# Nanobody swaps against the DjlA N-terminal domain-containing protein

The target is a co-chaperone DjlA N-terminal domain-containing protein from Litorimonas cladophorae.

Target sequence: MKNADTDNVMRAVAHILAVTVLLDRRQKDQEMIEFCHSVMTINQRLRPGVILPRKTILSWYEAEREKIAIALANDTDDTFKTQALEKIRDPELRRSVLASIFAICICDYEFQDEEAAFIKIALNIWKSGMPSLDEMTLIAG

Starting nanobody, numbered sequentially along the chain: EVQLVESGGGLVQAGESLRLSCAASGSISGFAMSGWYRQPPGKQREGVAAIFRFDIESYAESVKGRFAISKANAKNTVYLQMNSLRPEDTAVYYCKVLHGGRYYWGQGTQVTVSS

Backbone model:
């Protein structure tokens, strides 16, 4: 029972972070490294002792990327993005995911308008406010 | 290349306010991030406040509710309004921006808060 719940939550997290990568159409190696690191980090918190190998994350991403890209191309009213974000309900998880979104966006030193718009949607839906700068110091570098 | 010049530092009493300015040589509307960092005496540099595209703001926990970051695009200037200053806010304050795939730093301005 609880394994199915945490699997669904991890799928929702990975989905949101993949949306973030795909908003920047240039599939840069640094964004994929940060994506995998973020998924693995959140998985360790949510499912301690459950190993999620990098290659499993990458295989999932390759299987899903085209479907997500098509959904984003058709998302003129932000419904797809909003529905993805609404699957995360825990306030502490929302803060962790938002910090990961920022890490992905800034890791290649190119912060796109589409990425910033996605962050503003998340802030509006989640009502939790920005993570503190202390939580995001790794972005600086 | 971006050059950054901080000003507005000084000696103030606890509880007073101070506004720091960071004048940039380029258009600040194009910066991915503009921020303020500080180095307290004998400690490592730490983030204070940052403003991102679409005016998304973030603050260190120690300054939330007391400090406010803002920018004036027409003046190519980033500001840090510091209210209710405390002795522990004493530090050299640095401006930092992210532009064109690179970070740029100012030279710093000293803020000293006496009790």
């Amino acid at each position: 029972m609880k394994n199915a719940d945490t699997d669904n939550v991890m799928r929702a997290v990975a989905h949101i972070l993949a949306v973030t990568v795909l908003l920047d159409r240039r599939q840069k190696d640094q964004e994929m490294i940060e994506f995998c690191h973020s998924v693995m980090t959140i998985n360790q918190r949510l499912r301690p002792g459950v190993i999620l190998p990098r290659k499993t994350i990458l295989s999932w991403y390759e299987a899903e990327r085209e479907k997500i890209a098509i959904a984003l191309a058709n998302d003129t009213d932000d419904t797809f993005k909003t529905q993805a974000l609404e699957k995360i309900r825990d306030p502490e998880l929302r803060r962790s995911v938002l910090a990961s979104i920022f890490a992905i966006c800034i890791c290649d030193y190119e912060f796109q308008d589409e990425e910033a718009a996605f962050i503003k949607i998340a802030l509006n839906i989640w009502k939790s406010g920005m993570p503190s700068l202390d939580e995001m110091t790794l972005i600086a570098g | 290349e971006v050059q950054l010049v901080e000003s507005g530092g000084g000696l103030v009493q606890a509880g007073e306010s101070l506004r720091l300015s960071c004048a940039a040589s380029g258009s600040i509307s194009g910066f991915a991030m503009s921020g303020w960092y500080r180095q307290p005496p004998g400690k490592q540099r730490e983030g204070v406040a940052a403003i991102f595209r679409f005016d998304i703001e973030s603050y260190a926990e120690s300054v939330k509710g007391r400090f406010a970051i803002s920018k004036a695009n027409a003046k190519n200037t980033v500001y840090l309004q510091m209210n209710s200053l405390r002795p522990e806010d004493t530090a050299v304050y640095y401006c930092k921006v992210l532009h064109g795939g690179r970070y740029y730093w100012g030279q710093g301005t000293q803020v000293t808060v006496s009790s």

Every structure and every verdict on binding here is computed, and none is measured.

1. What happens when the nanobody's Phe52 goes to Pro and Ser58 to Trp? In CDR2, Phe52 rests against the target's Phe102 and Phe111, while Ser58 hydrogen bonds to the backbone of target Pro131 and Leu133. Predicted binding is far weaker, and the starting sequence remains the working design. The mutant has no reliable modelled position on the target. Proline may distort the loop, or tryptophan may be too bulky, but the two effects can't be separated.

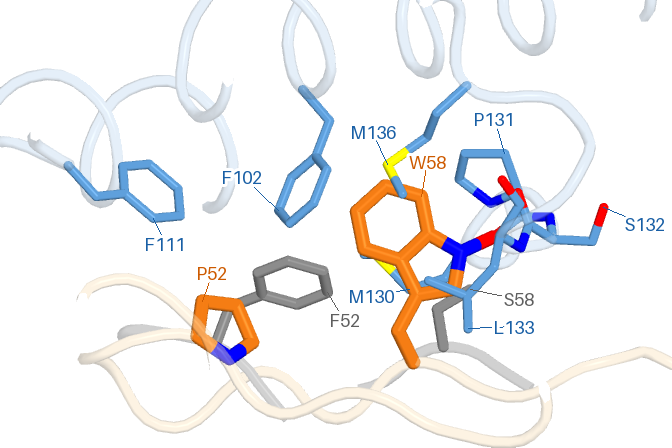
Phe52 to Pro and Ser58 to Trp near target Phe102, Phe111, Pro131 and Leu133, with old side chains gray, new ones orange and target residues blue. These views use one predicted model apiece and draw its polar contacts as dashes; a bond that most other predictions lack is treated as absent in the text.

2. How about Phe54 to Tyr in CDR2, with Gly101 to Leu in CDR3? Phe54 lies against the target's Asp113, Ala116, Ala117 and Lys120, and Gly101 just grazes target Tyr109. The pair is dropped, because predicted binding is much weaker. No trustworthy complex emerges to show why. Glycine allows backbone shapes that leucine resists, which could matter, though this mutant alone can't assign the blame.

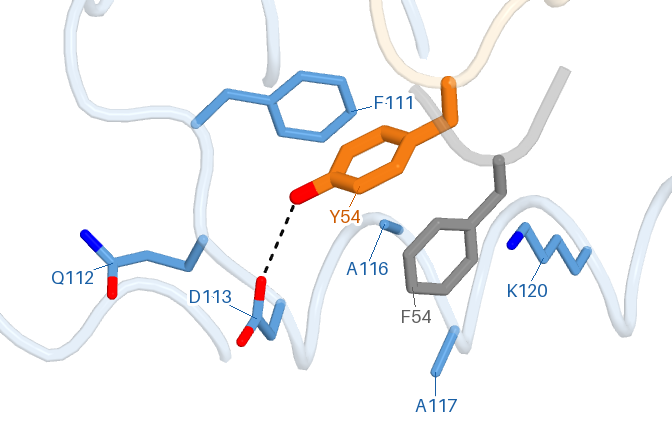
Phe54 to Tyr beside target Asp113, Ala116, Ala117 and Lys120.

3. What does Ser58 to Ala do? This removes the nanobody hydroxyl that bonds to the backbone of target Pro131 and Leu133. Predicted binding hardly changes, and serine stays. Alanine only brushes the target's Met130, Pro131, Leu133 and Met136, and the nanobody's Glu61 loses touch with target Ser132. Those hydrogen bonds seem dispensable, perhaps because water serves the target backbone about as well.

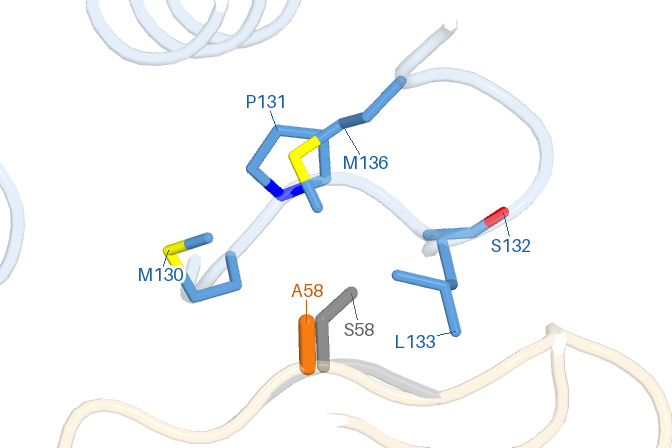
Ser58 to Ala near target Met130, Pro131, Leu133 and Met136.

4. What if the nanobody's Phe52 goes to Thr and Arg53 to Leu? Phe52 meets the target's Phe102 and Phe111. Arg53 leans on that same Phe111, hydrogen bonds to its backbone and forms a salt bridge with target Asp113. Far weaker predicted binding rules the mutant out. It can't be placed with any certainty, and either the missing ring or the missing polar group could be responsible.

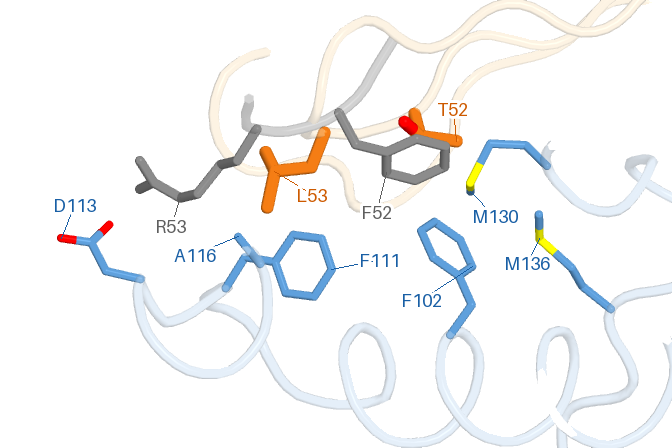
Phe52 to Thr and Arg53 to Leu near target Phe102, Phe111 and Asp113.

5. And Arg53 to Trp on its own? Again the nanobody gives up the arginine that reaches the target's Phe111 and Asp113. Predicted binding is much weaker, so the working design keeps Arg53. There is no dependable structure to inspect, but this time a single swap is responsible. The site probably suits a slender, flexible side chain with a positive tip better than a broad, rigid ring.

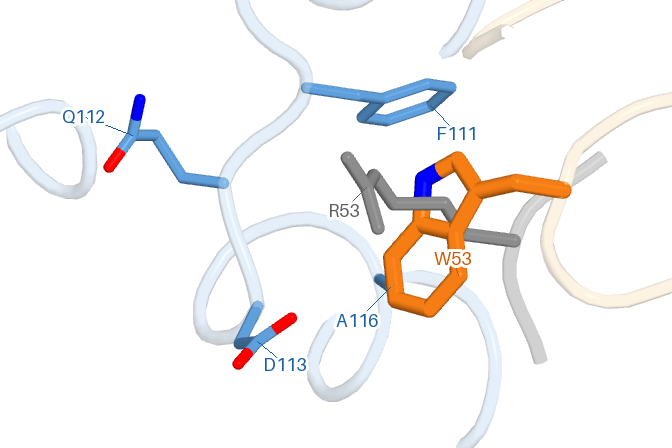
Arg53 to Trp near target Phe111, Gln112 and Asp113.

6. What does Phe54 to Tyr do alone? The nanobody's ring lies along target Asp113, Ala116, Ala117 and Lys120, with a backbone hydrogen bond to Lys120. The result is a tie in predicted binding, and the swap isn't kept. Tyrosine preserves all these contacts, its hydroxyl adding no new bond. That points to Gly101 to Leu, alone or in combination, as the trouble in mutant 2.

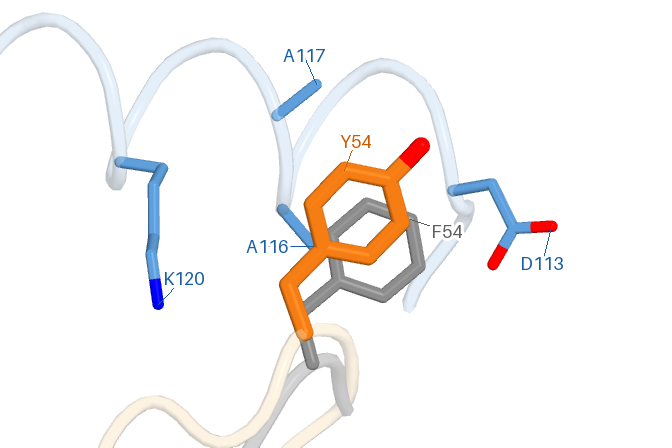
Phe54 to Tyr with target Asp113, Ala116, Ala117 and Lys120.

7. How does Ile56 to Tyr fare? This CDR2 isoleucine nestles among the target's Ala116, Ile119, Lys120 and Met130. Predicted binding stays about level, and isoleucine remains. Tyrosine reaches further, to target Phe102, Phe111 and Leu123, and hydrogen bonds to the backbone of Ala116. However, it no longer presses on Lys120, and the nanobody's Phe54 loses target Ala117 and Lys120. The gains and losses may simply cancel.

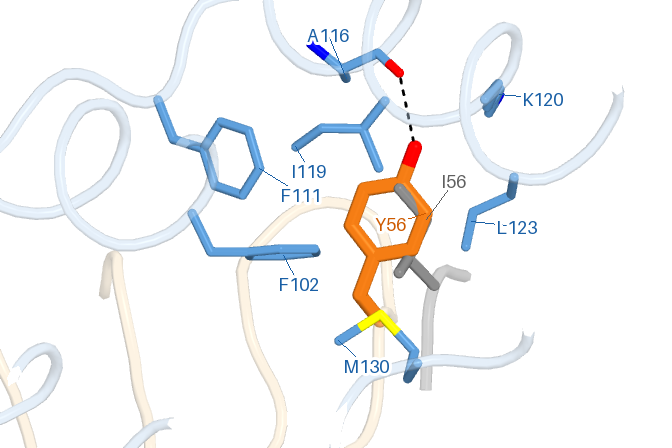
Ile56 to Tyr among target Phe102, Phe111, Ala116, Ile119, Leu123 and Met130.

8. What comes of Tyr59 to Leu with Leu98 to Gln? Tyr59, in CDR2, shares a backbone hydrogen bond with target Leu133, and Leu98, in CDR3, touches target Ile106 and Tyr109. With predicted binding essentially unchanged, neither swap goes forward. Leu59 makes no lasting contact, while Gln98 bonds to the backbone of target Ile106 and Asp108. The nanobody's Tyr37 now meets target Leu133, and its Gly47 replaces Glu61 in bonding to target Asp134. The interface seems to trade one set of contacts for a comparable one.

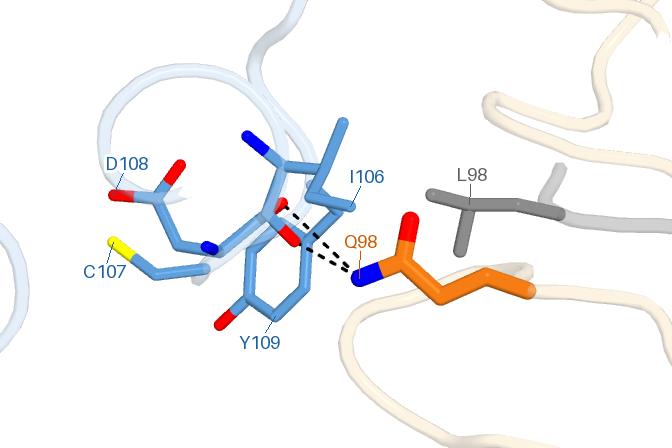
Leu98 to Gln beside target Ile106, Asp108 and Tyr109.

9. What about Glu57 to Ile? This CDR2 glutamate makes only glancing contact with the target's Met130. Predicted binding is stronger, and the mutant becomes the working design. Isoleucine is just as peripheral, and the nanobody's Glu61 slips off target Ser132, so the contacts don't explain the gain. Possibly the branched side chain steadies the local backbone, or removing a negative charge helps.

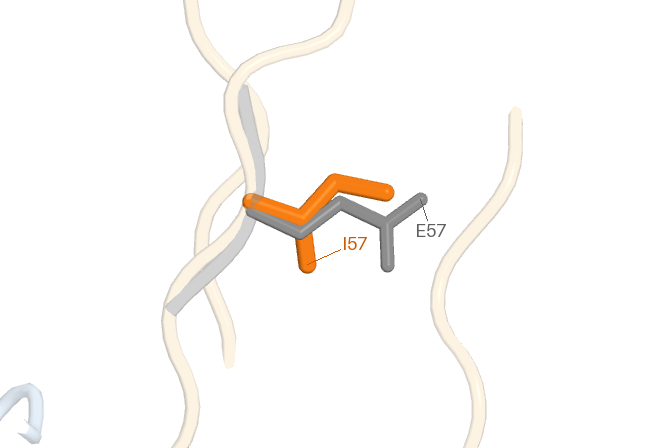
Glu57 to Ile, with no target residue close enough to be drawn.

10. Does Tyr103 to Gln make a difference? The CDR3 tyrosine sits against the target's Tyr109. This swap is carried forward alongside Ile57, since predicted binding is stronger again. Glutamine still touches Tyr109, and the new contacts appear elsewhere: nanobody Ala32 with target Glu110, Tyr37 with target Ile139, and Phe52 with target Met136. The slimmer side chain may let the nanobody settle more closely.

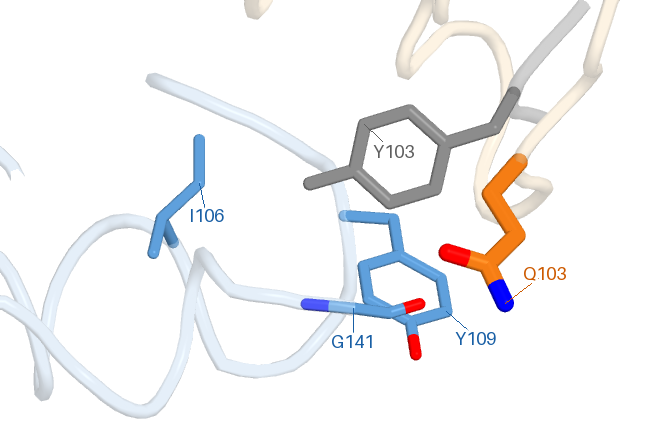
Tyr103 to Gln near target Ile106, Tyr109 and Gly141.

11. What happens with Arg53 to Lys and Ile56 to Phe together? In the working design, Arg53 touches target Phe111 and pairs with Asp113, while Ile56 contacts target Phe102, Ala116, Ile119, Lys120 and Met130. Stronger predicted binding makes this the new working design. Lys53 lacks the salt bridge but hydrogen bonds to the backbone of Phe111. Phe56 keeps isoleucine's partners and adds target Phe111 and Leu123, and the nanobody's Phe54 shifts toward target Phe111 and Gln112. Fuller filling of a greasy pocket is a plausible reason, although the credit belongs to the pair.

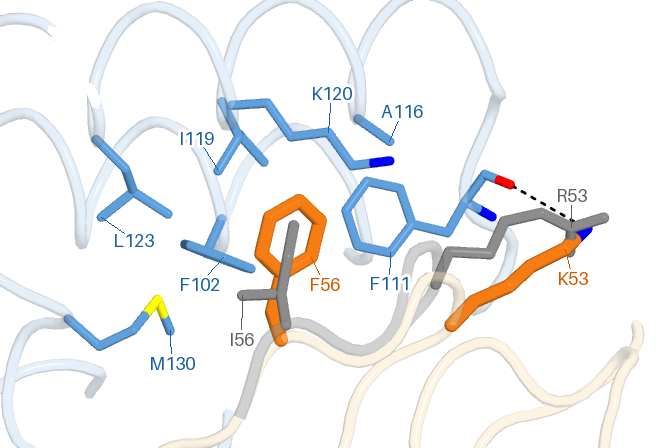
Arg53 to Lys and Ile56 to Phe with target Phe102, Phe111, Ile119, Leu123 and Met130.

12. How does the nanobody take Tyr59 to Asn? Tyr59 holds the target's Leu133 through a hydrogen bond between backbones. Predicted binding is about the same, and the working design keeps tyrosine. Asparagine makes the same bond, which suggests that the side chain contributes little here.

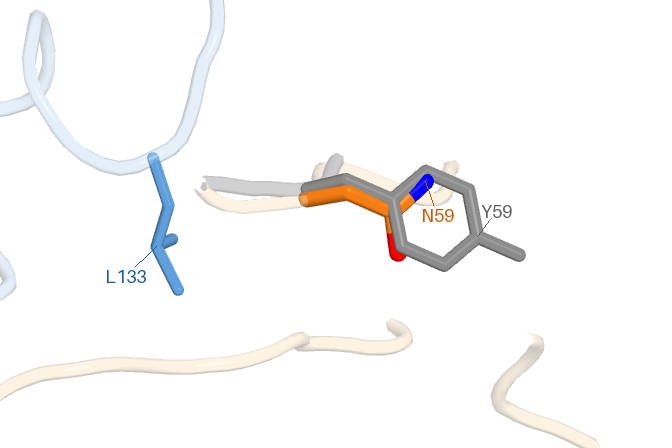
Tyr59 to Asn beside target Leu133.

13. What does Phe56 to Tyr do? The nanobody's ring sits in the pocket lined by target Phe102, Phe111, Ala116, Ile119, Lys120, Leu123 and Met130. Predicted binding is weaker, so Phe56 stays. Tyrosine bonds to the backbone of Ala116 and Lys120 but stops pressing against Lys120. The nanobody's Phe54 also loses target Phe111 and Gln112, and its Ala32 loses target Tyr109. As in mutant 7, accommodating the hydroxyl appears to cost nearby packing, which could explain why tyrosine matches isoleucine yet trails phenylalanine.

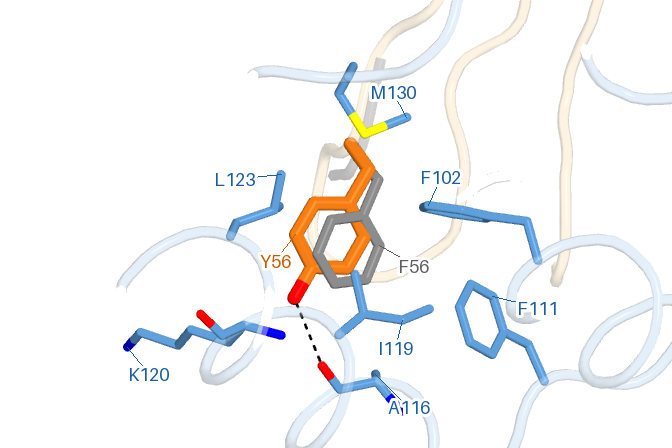
Phe56 to Tyr among target Phe102, Phe111, Ala116, Ile119 and Lys120.

14. What about Arg102 to Phe in the nanobody's CDR3? The arginine only skims the target's Tyr109. No real change in predicted binding follows, and the swap is left behind. Phenylalanine makes equally faint contact, so this position probably lies too far out for a ring to help.

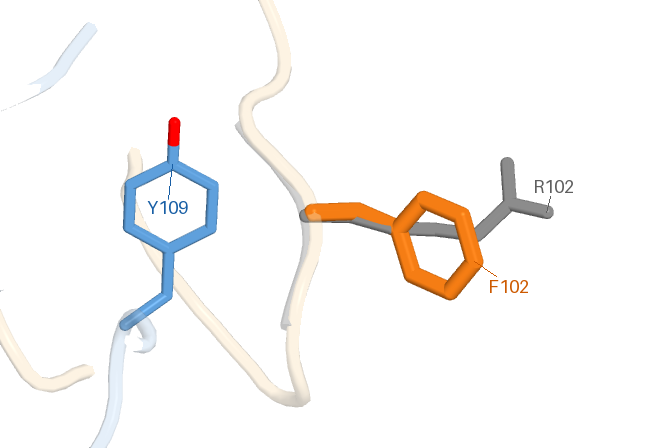
Arg102 to Phe near target Tyr109.

15. How do Phe56 to Leu and Gly101 to Pro work together? The nanobody's Phe56 spans the hydrophobic pocket, while Gly101 lightly brushes target Asp108, Tyr109 and Glu110. The mutant is set aside for weaker predicted binding. Leucine retains only target Ile119, Lys120 and Met130, and proline loses the touch on Glu110. The nanobody's Lys53 gains a salt bridge with target Asp113, evidently without making up the difference. An underfilled pocket is a likely cause, but a stiffer CDR3 could contribute too.

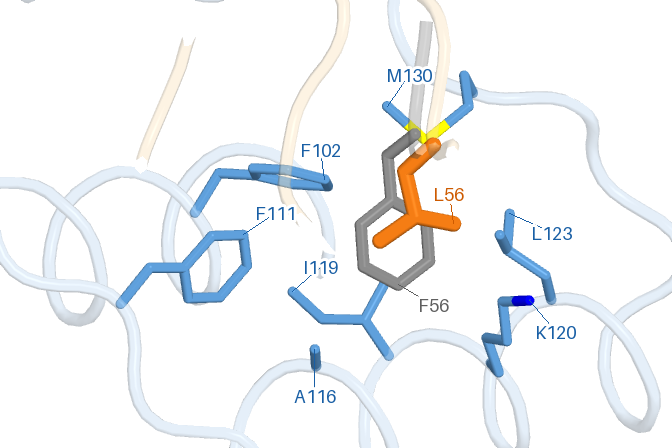
Phe56 to Leu among target Phe102, Phe111, Ile119, Lys120 and Met130.

16. What does Lys53 to Leu change? The nanobody's lysine lies against target Phe111 and hydrogen bonds to its backbone. Predicted binding comes out weaker, and lysine is retained. Leucine still touches Phe111 but can't make the bond, and the nanobody's Ala32 loses target Tyr109. Greasy contact alone seems insufficient, which fits both arginine and lysine working here.

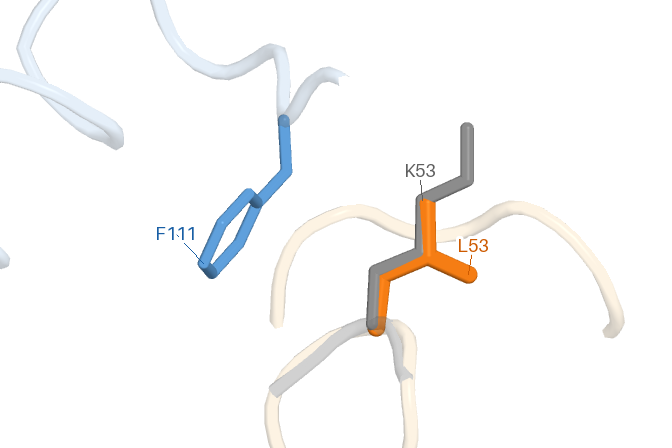
Lys53 to Leu beside target Phe111.

The best design overall is mutant 11, carrying Arg53 to Lys, Ile56 to Phe, Glu57 to Ile and Tyr103 to Gln. Its predicted binding is far stronger than at the start, and its interface is modelled with confidence.

Final nanobody: EVQLVESGGGLVQAGESLRLSCAASGSISGFAMSGWYRQPPGKQREGVAAIFKFDFISYAESVKGRFAISKANAKNTVYLQMNSLRPEDTAVYYCKVLHGGRQYWGQGTQVTVSS

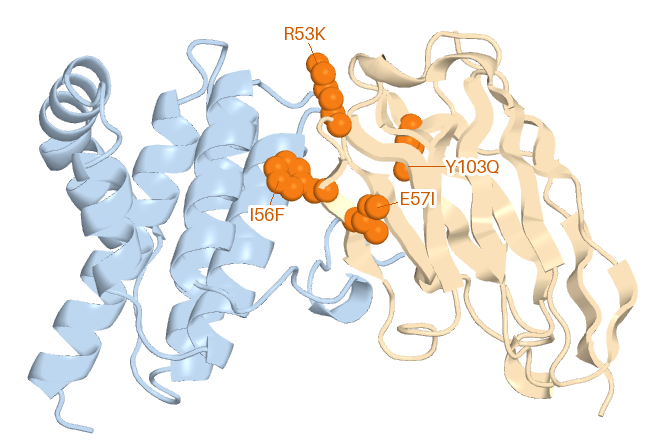
The whole final complex, with the target pale blue, the nanobody pale orange and side chains that differ from the start as orange spheres.

So what does this target want? The predictions favor a hydrophobic CDR2 gathered around the target's Phe111. Nanobody position 56 does best with phenylalanine, filling the pocket by target Phe102, Ile119, Leu123 and Met130. Position 53 favors a long, positive side chain that can bond to the backbone of target Phe111, while a salt bridge to Asp113 looks optional. Position 54 accepts phenylalanine or tyrosine. Phe52 looks worth keeping, though it is only ever replaced as part of a pair.

Around that core, the predictions prefer isoleucine to glutamate at nanobody position 57, and glutamine to tyrosine at 103. Positions 58, 59, 98 and 102 tolerate some change without gaining from it. The swaps they argue against are tryptophan or leucine at 53, tyrosine in place of Phe56 and, less certainly, leucine at 56 or the loss of Gly101.